Biochemist: A binder at this site has to cover aromatic and aliphatic side chains while accommodating the polar and charged groups among them. The target is a DUF4272 domain-containing protein from Bacillaceae, and the design is a 72-residue minibinder.

Target sequence: MVLQFNHIKRKSNEIIKKYGANINPQLPILDYQGVRNNDEIIKRVTIMAGMVYIAHQAPPLVIRKWIEGQGLYQYITEFEKVILEKNEGELTSVEILKLKWYVESLWALAWVLGINRNFKIDESVGNDLIQMVPDVRKKQNYSTLKANTLMLSEKEIYEQADLYYRVHWYCIDTRLKGVNSSKFDEGTIMERRRALDWVITPEKEWDEIDLNT

Starting binder: MSLQLAILLGFALAKDFTPEELKAVKKSINIALKNIENNDEIFKEIEEELKKLGEEDSYFGKAFKKTKKLRK

Here is the predicted structure of the unmutated complex.
């Protein structure tokens, strides 16, 4: 299937207008480099799930051993390495908040993997997110997750990445103009966009994703 | 069940810890229970979930009962 980039841009702009939000007609066509493979996404989900456990008081030691035991330590970011090497109670409020925002990226990645069927731009992360990732209590690993995945098509993934790219512009524009209300939460949009942009940019590491709009 | 509670129970009820891991988990459980000690809704939700899982006699279940007793 050949992606029809101009058609997808127009569809995204129409959706944004339906929410009563402004669009930027000059925002270019979203770059597309391909879709990251299933195994890379599953490994990233597993690491990020562990980091969310830490944000909610799981000991870094337990999560570090869980990640290491799966051979995933080579795929962590520098920020994640700093966190995983801490002791209990050593995370700052800023670090905890940054890790809690991971739930938005996980919600999007679970959708890409076909596990999350409730991925809607105007809806919150479901309480069932943690059931969509490997179960730390049962000592599950990323391979357990693999058995339950069916990746969405490149068209479906790109369409959502394009929508989030354009909604993120709206969120930023609203904030820079000092408008007190937005149809969307900028942090929610940004962290879901980060995940989708990473999926369609297979040549970049997680921490190399640039969300300039 | 709230996402916060699901995450807490996901590590707090895990089994087969090494002695080092168990020490860290016990410290984390005490911190977590102290952080929620004044929230009646979360305490009710935890109690209900422990009954559903049959985990009332786990380390976490016993720590929860002790915290509940002290808060009256």

Structural biologist: Every structure and outcome here is computed, and no binding has been measured. Each step swaps binder residues and is compared with the parent sequence, the best design so far.

Biochemist: What does Leu9→Phe/Phe11→Trp do?

Structural biologist: Both sit in the binder's first helix, where Leu9 grazes target Arg137 and Phe11 lies against target Tyr53, Gln57, Ala58 and Pro59. The pair is predicted to boost binding greatly and becomes the parent sequence. Trp11 keeps those partners and hydrogen-bonds to the target's His56 backbone, while binder Leu3 gains target Leu129. Phe9 remains peripheral. The indole NH, which phenylalanine lacks, is a plausible cause, though neither swap is tested alone.

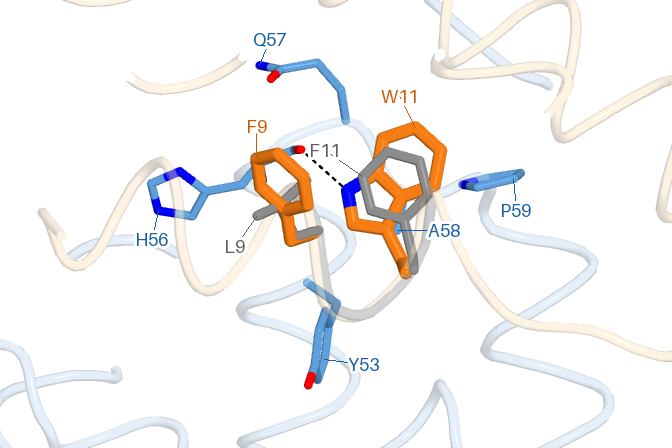
Phe11→Trp and Leu9→Phe with target Tyr53, His56, Gln57, Ala58 and Pro59; old side chains are gray, new ones orange and target residues blue. In every panel, a dashed line is a polar contact in that particular model; a bond that most other predictions lack is treated as absent in the text.

Biochemist: And Leu3→Gln/Phe9→Tyr?

Structural biologist: Leu3, early in the first helix, touches target Asn127 and Leu129, and its backbone hydrogen-bonds to that asparagine. Phe9 skims target Arg137. This variant is predicted to bind far worse. Neither new residue holds a steady contact, and binder Trp11 loses its hydrogen bond while picking up target Val62, Ile63 and Val136. Either added polar group could be responsible.

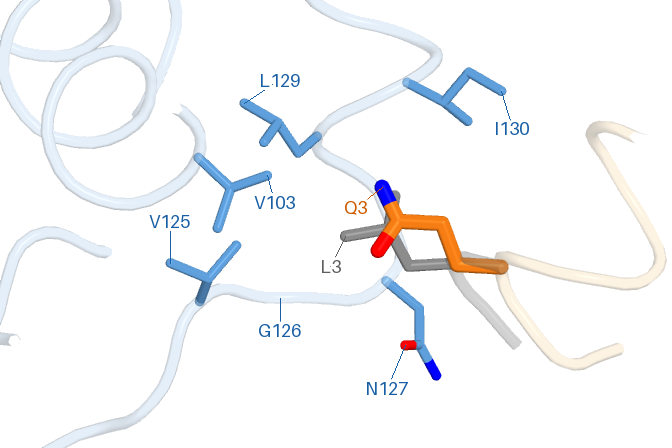
Leu3→Gln with target Asn127, Leu129 and Ile130.

Biochemist: What about Gly10→Ile?

Structural biologist: This first-helix glycine hardly reaches target Tyr53, Asp135 and Arg137. Predicted binding stays about the same, so the parent sequence stands. Isoleucine meets target Tyr53, Ile130 and Asp135, but binder Leu3 and Trp11 lose packing, which may cancel the gain.

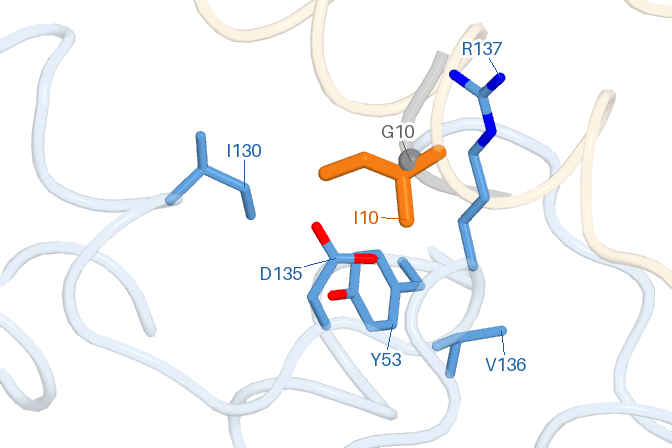
Gly10→Ile with target Tyr53, Ile130 and Asp135.

Biochemist: How does Phe9→Trp/Ala24→Val fare?

Structural biologist: Phe9 brushes target Arg137, and Ala24, in the second helix, rests on target Pro59 and Glu88. Together the swaps are predicted to diminish binding sharply. The binder docks differently, with Trp9 on target Val136 and Arg137 and Val24 on target Leu61. Extra bulk at either position might disfavor the earlier arrangement.

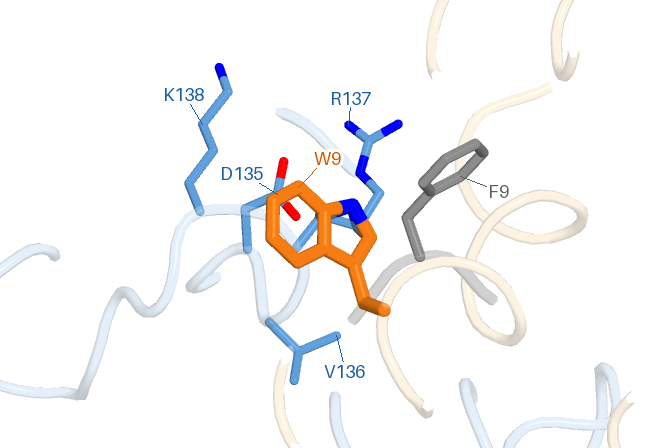
Phe9→Trp with target Val136 and Arg137, the old binder overlaid on the new pose.

Biochemist: What happens with Leu3→Tyr/Lys27→Met?

Structural biologist: Leu3 sits against target Asn127 and Leu129, and second-helix Lys27 against target Glu88. Modelled binding is essentially unchanged, and neither swap is kept. Tyr3 lacks the backbone hydrogen bond but extends its packing to target Val103 and Val125. Met27 still meets the glutamate, suggesting that a positive charge is dispensable there.

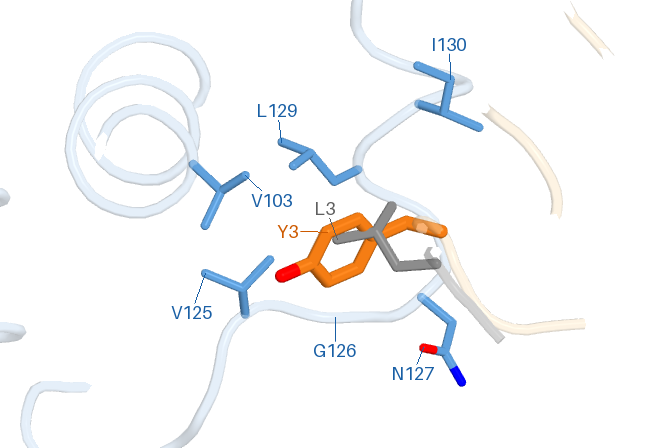
Leu3→Tyr with target Val103, Val125, Asn127 and Leu129.

Biochemist: And the charge reversal Glu20→Arg?

Structural biologist: In the parent sequence, this second-helix glutamate leans on target Leu61. The variant is predicted to bind about equally well and is set aside. Arginine touches the same leucine, probably because either side chain can offer it methylene groups.

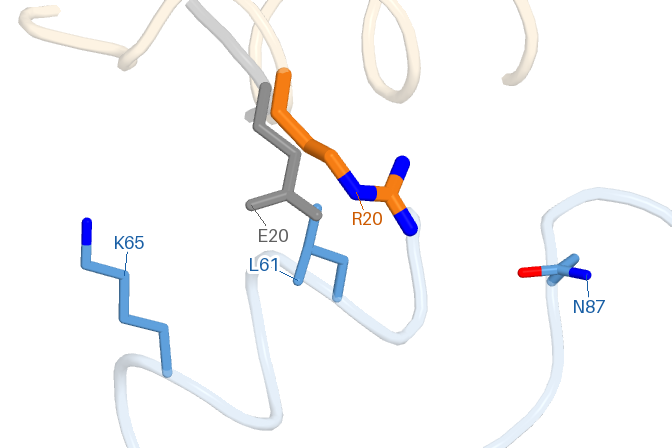
Glu20→Arg with target Leu61, Lys65 and Asn87.

Biochemist: What of Leu3→Met/Ser28→Asn?

Structural biologist: Leu3 contacts target Asn127 and Leu129. Ser28, in the second helix, touches target Pro59 and hydrogen-bonds to the target's Gln57 backbone. Predicted binding holds level, leaving the parent sequence in place. Met3 retains only target Leu129, while Asn28 preserves serine's interactions and adds target Glu88. Some contacts elsewhere go, but each replacement seems to supply chemistry similar to the original.

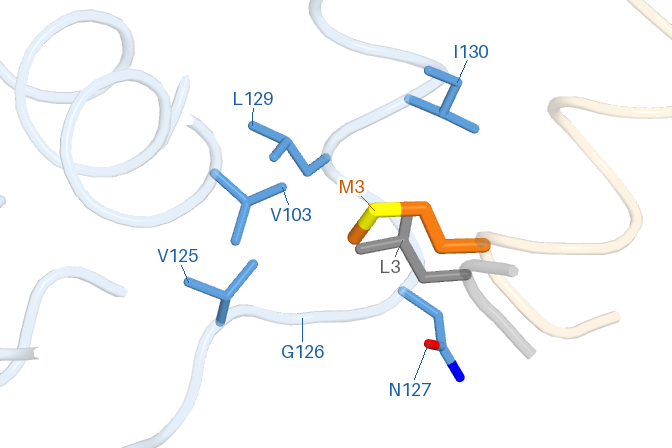
Leu3→Met with target Asn127, Leu129 and Ile130.

Biochemist: What does Ala14→Ser change?

Structural biologist: Ala14, in the loop after the first helix, lies against target Arg137. There is little difference in expected binding, so alanine stays. Serine only skims target Val136 and Arg137, while the backbone of binder Lys15 gains a hydrogen bond to target Lys139, perhaps in compensation.

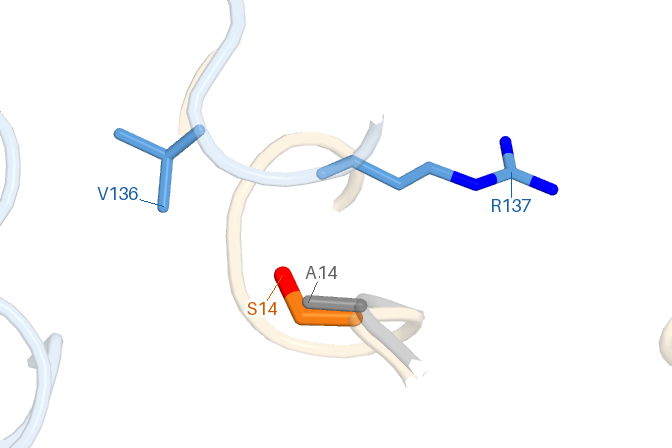
Ala14→Ser with target Val136 and Arg137.

Biochemist: And Glu21→His?

Structural biologist: From the second helix, Glu21 meets target Val62 and Lys65. Histidine is predicted to bind no better or worse and is not adopted. It keeps both partners and adds target Leu61, but binder Phe17 loses target Val62, which looks like an even trade.

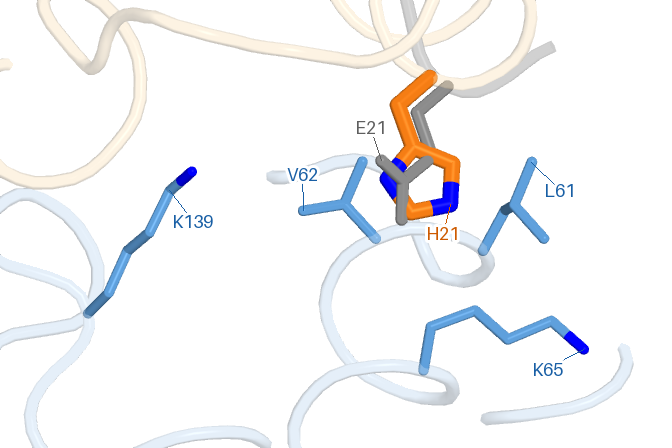
Glu21→His with target Leu61, Val62 and Lys65.

Biochemist: How about Ala24→Ser?

Structural biologist: The alanine nestles against target Pro59 and Glu88. Computed binding is about the same, and the parent sequence carries on. Serine is apparently small enough to keep both contacts, and it hydrogen-bonds to the glutamate. That bond may only repay the cost of taking polar groups out of water.

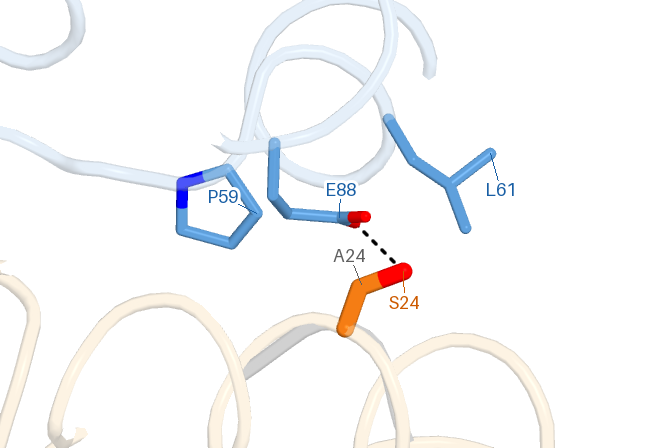
Ala24→Ser with target Pro59, Leu61 and Glu88.

Biochemist: What comes of Phe9→Tyr/Ser28→Ala?

Structural biologist: Phe9 grazes target Arg137, while Ser28 touches target Pro59 and bonds to the target's Gln57 backbone. This step is predicted to diminish binding greatly. Tyr9 stays marginal, Ala28 keeps the proline contact without the hydrogen bond, and binder Leu3 loses its hold. The missing serine hydroxyl could matter. However, binder Trp11 picks up the same new neighbors as in the earlier Tyr9 variant, so tyrosine is also a suspect.

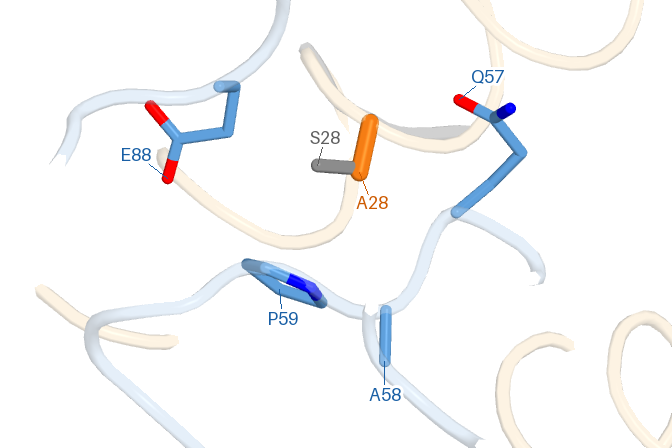
Ser28→Ala with target Gln57, Ala58, Pro59 and Glu88.

Biochemist: And Leu3→Ser by itself?

Structural biologist: Leucine provides the packing against target Asn127 and Leu129, along with its backbone hydrogen bond. With serine, the design is predicted to bind much worse. Only a faint contact with the asparagine remains. Since tyrosine and methionine are tolerated, this position probably needs a sizeable, largely nonpolar side chain.

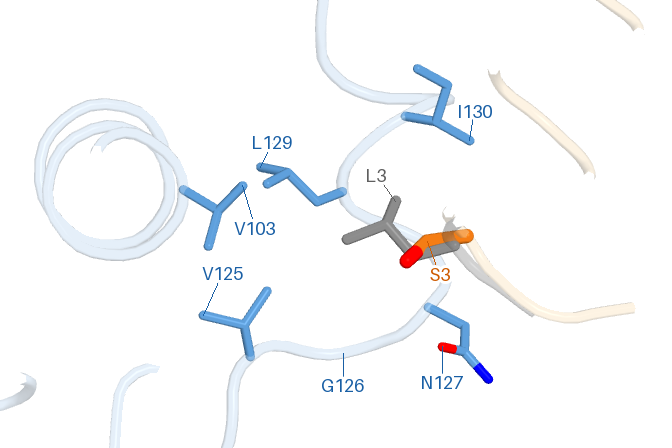
Leu3→Ser with target Asn127, Leu129 and Ile130.

Biochemist: What about Ser2→Met/Leu13→Trp?

Structural biologist: Ser2, just before the first helix, brushes target Asn127, and Leu13, within that helix, brushes target Arg137. A large loss of binding is predicted. The binder shifts, placing Met2 on target His56 and Lys100 and Trp13 on target Ala58 and Pro59, while binder Leu3 loses its partners. The larger side chains may favor a competing placement, but their effects cannot be separated.

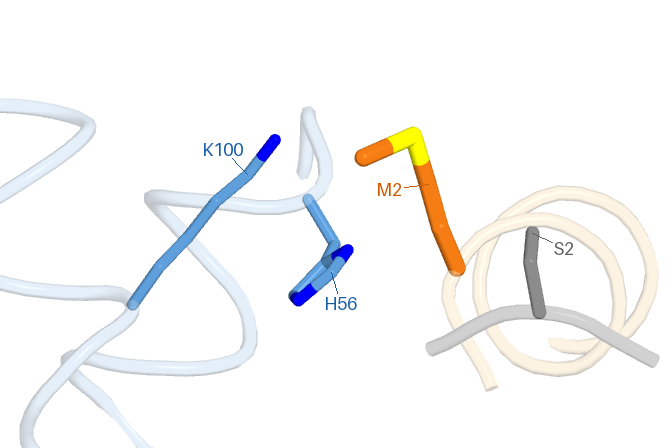
Ser2→Met with target His56 and Lys100, the old binder overlaid on the new pose.

Biochemist: What does Gln4→Ala do?

Structural biologist: Gln4, in the first helix, lies against target His56. The swap is predicted to boost binding and joins Phe9 and Trp11 in the parent sequence. Alanine scarcely reaches the histidine, so the contacts do not explain the gain. It may stabilize the helix or spare the cost of ordering a flexible polar side chain.

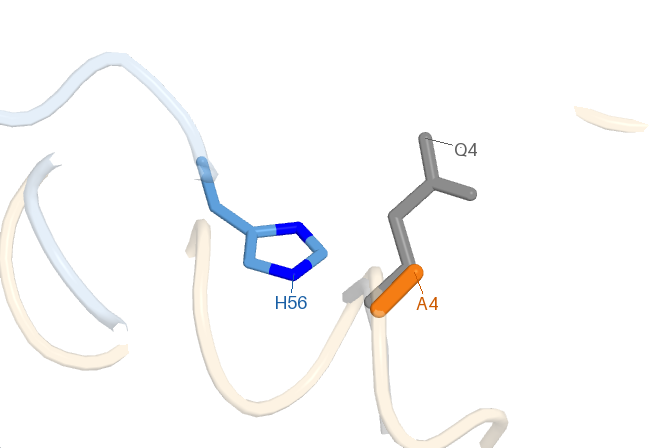
Gln4→Ala with target His56.

Biochemist: And Ala32→Ile?

Structural biologist: Ala32, in the second helix, touches target Gln57. The variant is predicted to bind worse than the new parent sequence. Isoleucine keeps that contact, but binder Leu3 loses target Leu129 and binder Ile7 loses target Ile130. Its branched bulk may tilt the binder enough to loosen the first helix's fit.

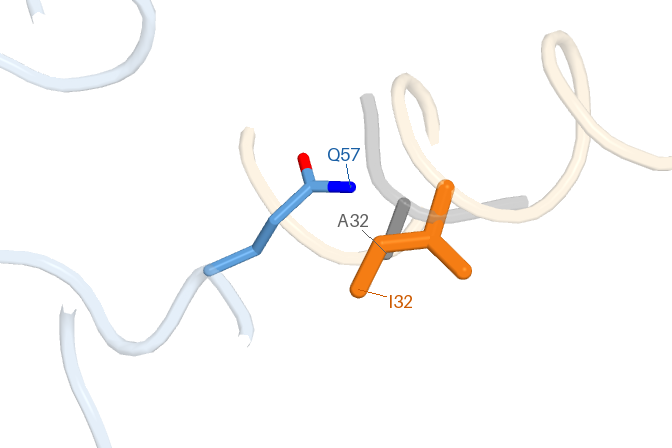
Ala32→Ile with target Gln57.

Biochemist: How does Ala24→Arg turn out?

Structural biologist: Ala24 still rests on target Pro59 and Glu88. Arginine is predicted to diminish binding severely. It gives up both contacts for a hydrogen bond to target Asn87, and binder Leu3 and Ile7 lose interactions too. It is probably too large for a spot that accepts alanine or serine, despite the nearby negative charge.

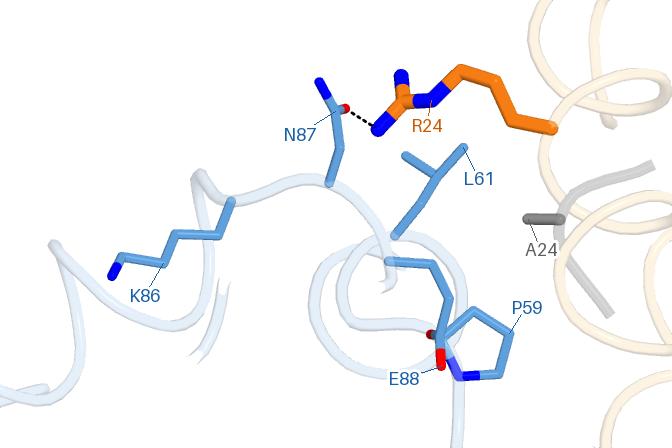
Ala24→Arg with target Pro59, Asn87 and Glu88.

Biochemist: What happens with Asp16→Tyr/Ala24→Val?

Structural biologist: Asp16, in the loop between the helices, grazes target Lys139, and Ala24 meets target Pro59 and Glu88. The pair is predicted to bind far worse. Yet Tyr16 spreads across target Val136 through Lys139 and hydrogen-bonds to the target's Arg137 backbone. Val24 keeps alanine's partners, while binder Glu21 loses target Lys65. These contacts explain little. Valine appears in both this step and an earlier unfavorable one, which casts suspicion on its branching without isolating it.

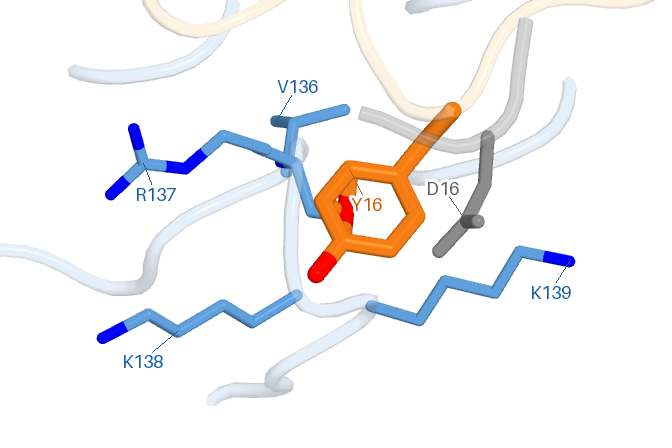
Asp16→Tyr with target Val136, Arg137, Lys138 and Lys139, the old binder overlaid on the new pose.

Biochemist: Which design comes out best overall?

Structural biologist: The one carrying Gln4→Ala/Leu9→Phe/Phe11→Trp. It is predicted to bind far better than the start, and its interface is modelled with confidence.

Final binder: MSLALAILFGWALAKDFTPEELKAVKKSINIALKNIENNDEIFKEIEEELKKLGEEDSYFGKAFKKTKKLRK

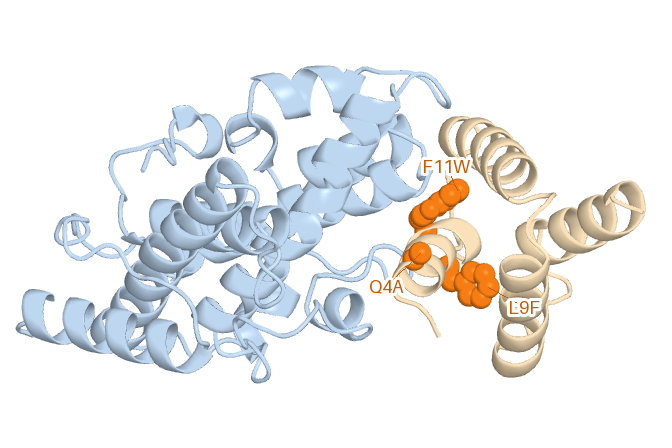
The whole final complex, with the target pale blue, the binder pale orange and side chains that differ from the start as orange spheres.

Biochemist: So what does this target want from a binder?

Structural biologist: The predictions favor nonpolar packing combined with hydrogen bonds to the target's backbone. On the binder's first helix, that means a substantial hydrophobic residue at position 3 for target Leu129, alanine over glutamine at 4, and Ile7 against target Tyr53, His56 and Ile130. Binder Trp11, introduced alongside Phe9, covers target Tyr53 and Gln57 through Pro59 while bonding to the target's His56 backbone.

On the second helix, they favor small residues at 24 and 32 and, less certainly, a hydrogen-bond donor such as serine or asparagine at 28. Binder positions 10, 14, 20, 21 and 27 tolerate the swaps tried without predicted benefit.

The models argue against serine at 3, arginine at 24 and isoleucine at 32. Glutamine at 3, tyrosine or tryptophan at 9, valine at 24 and bulk at 2, 13 or 16 also deserve caution, though they appear only in paired swaps. Added local contacts bring no predicted gain here when they cost the first helix its existing ones.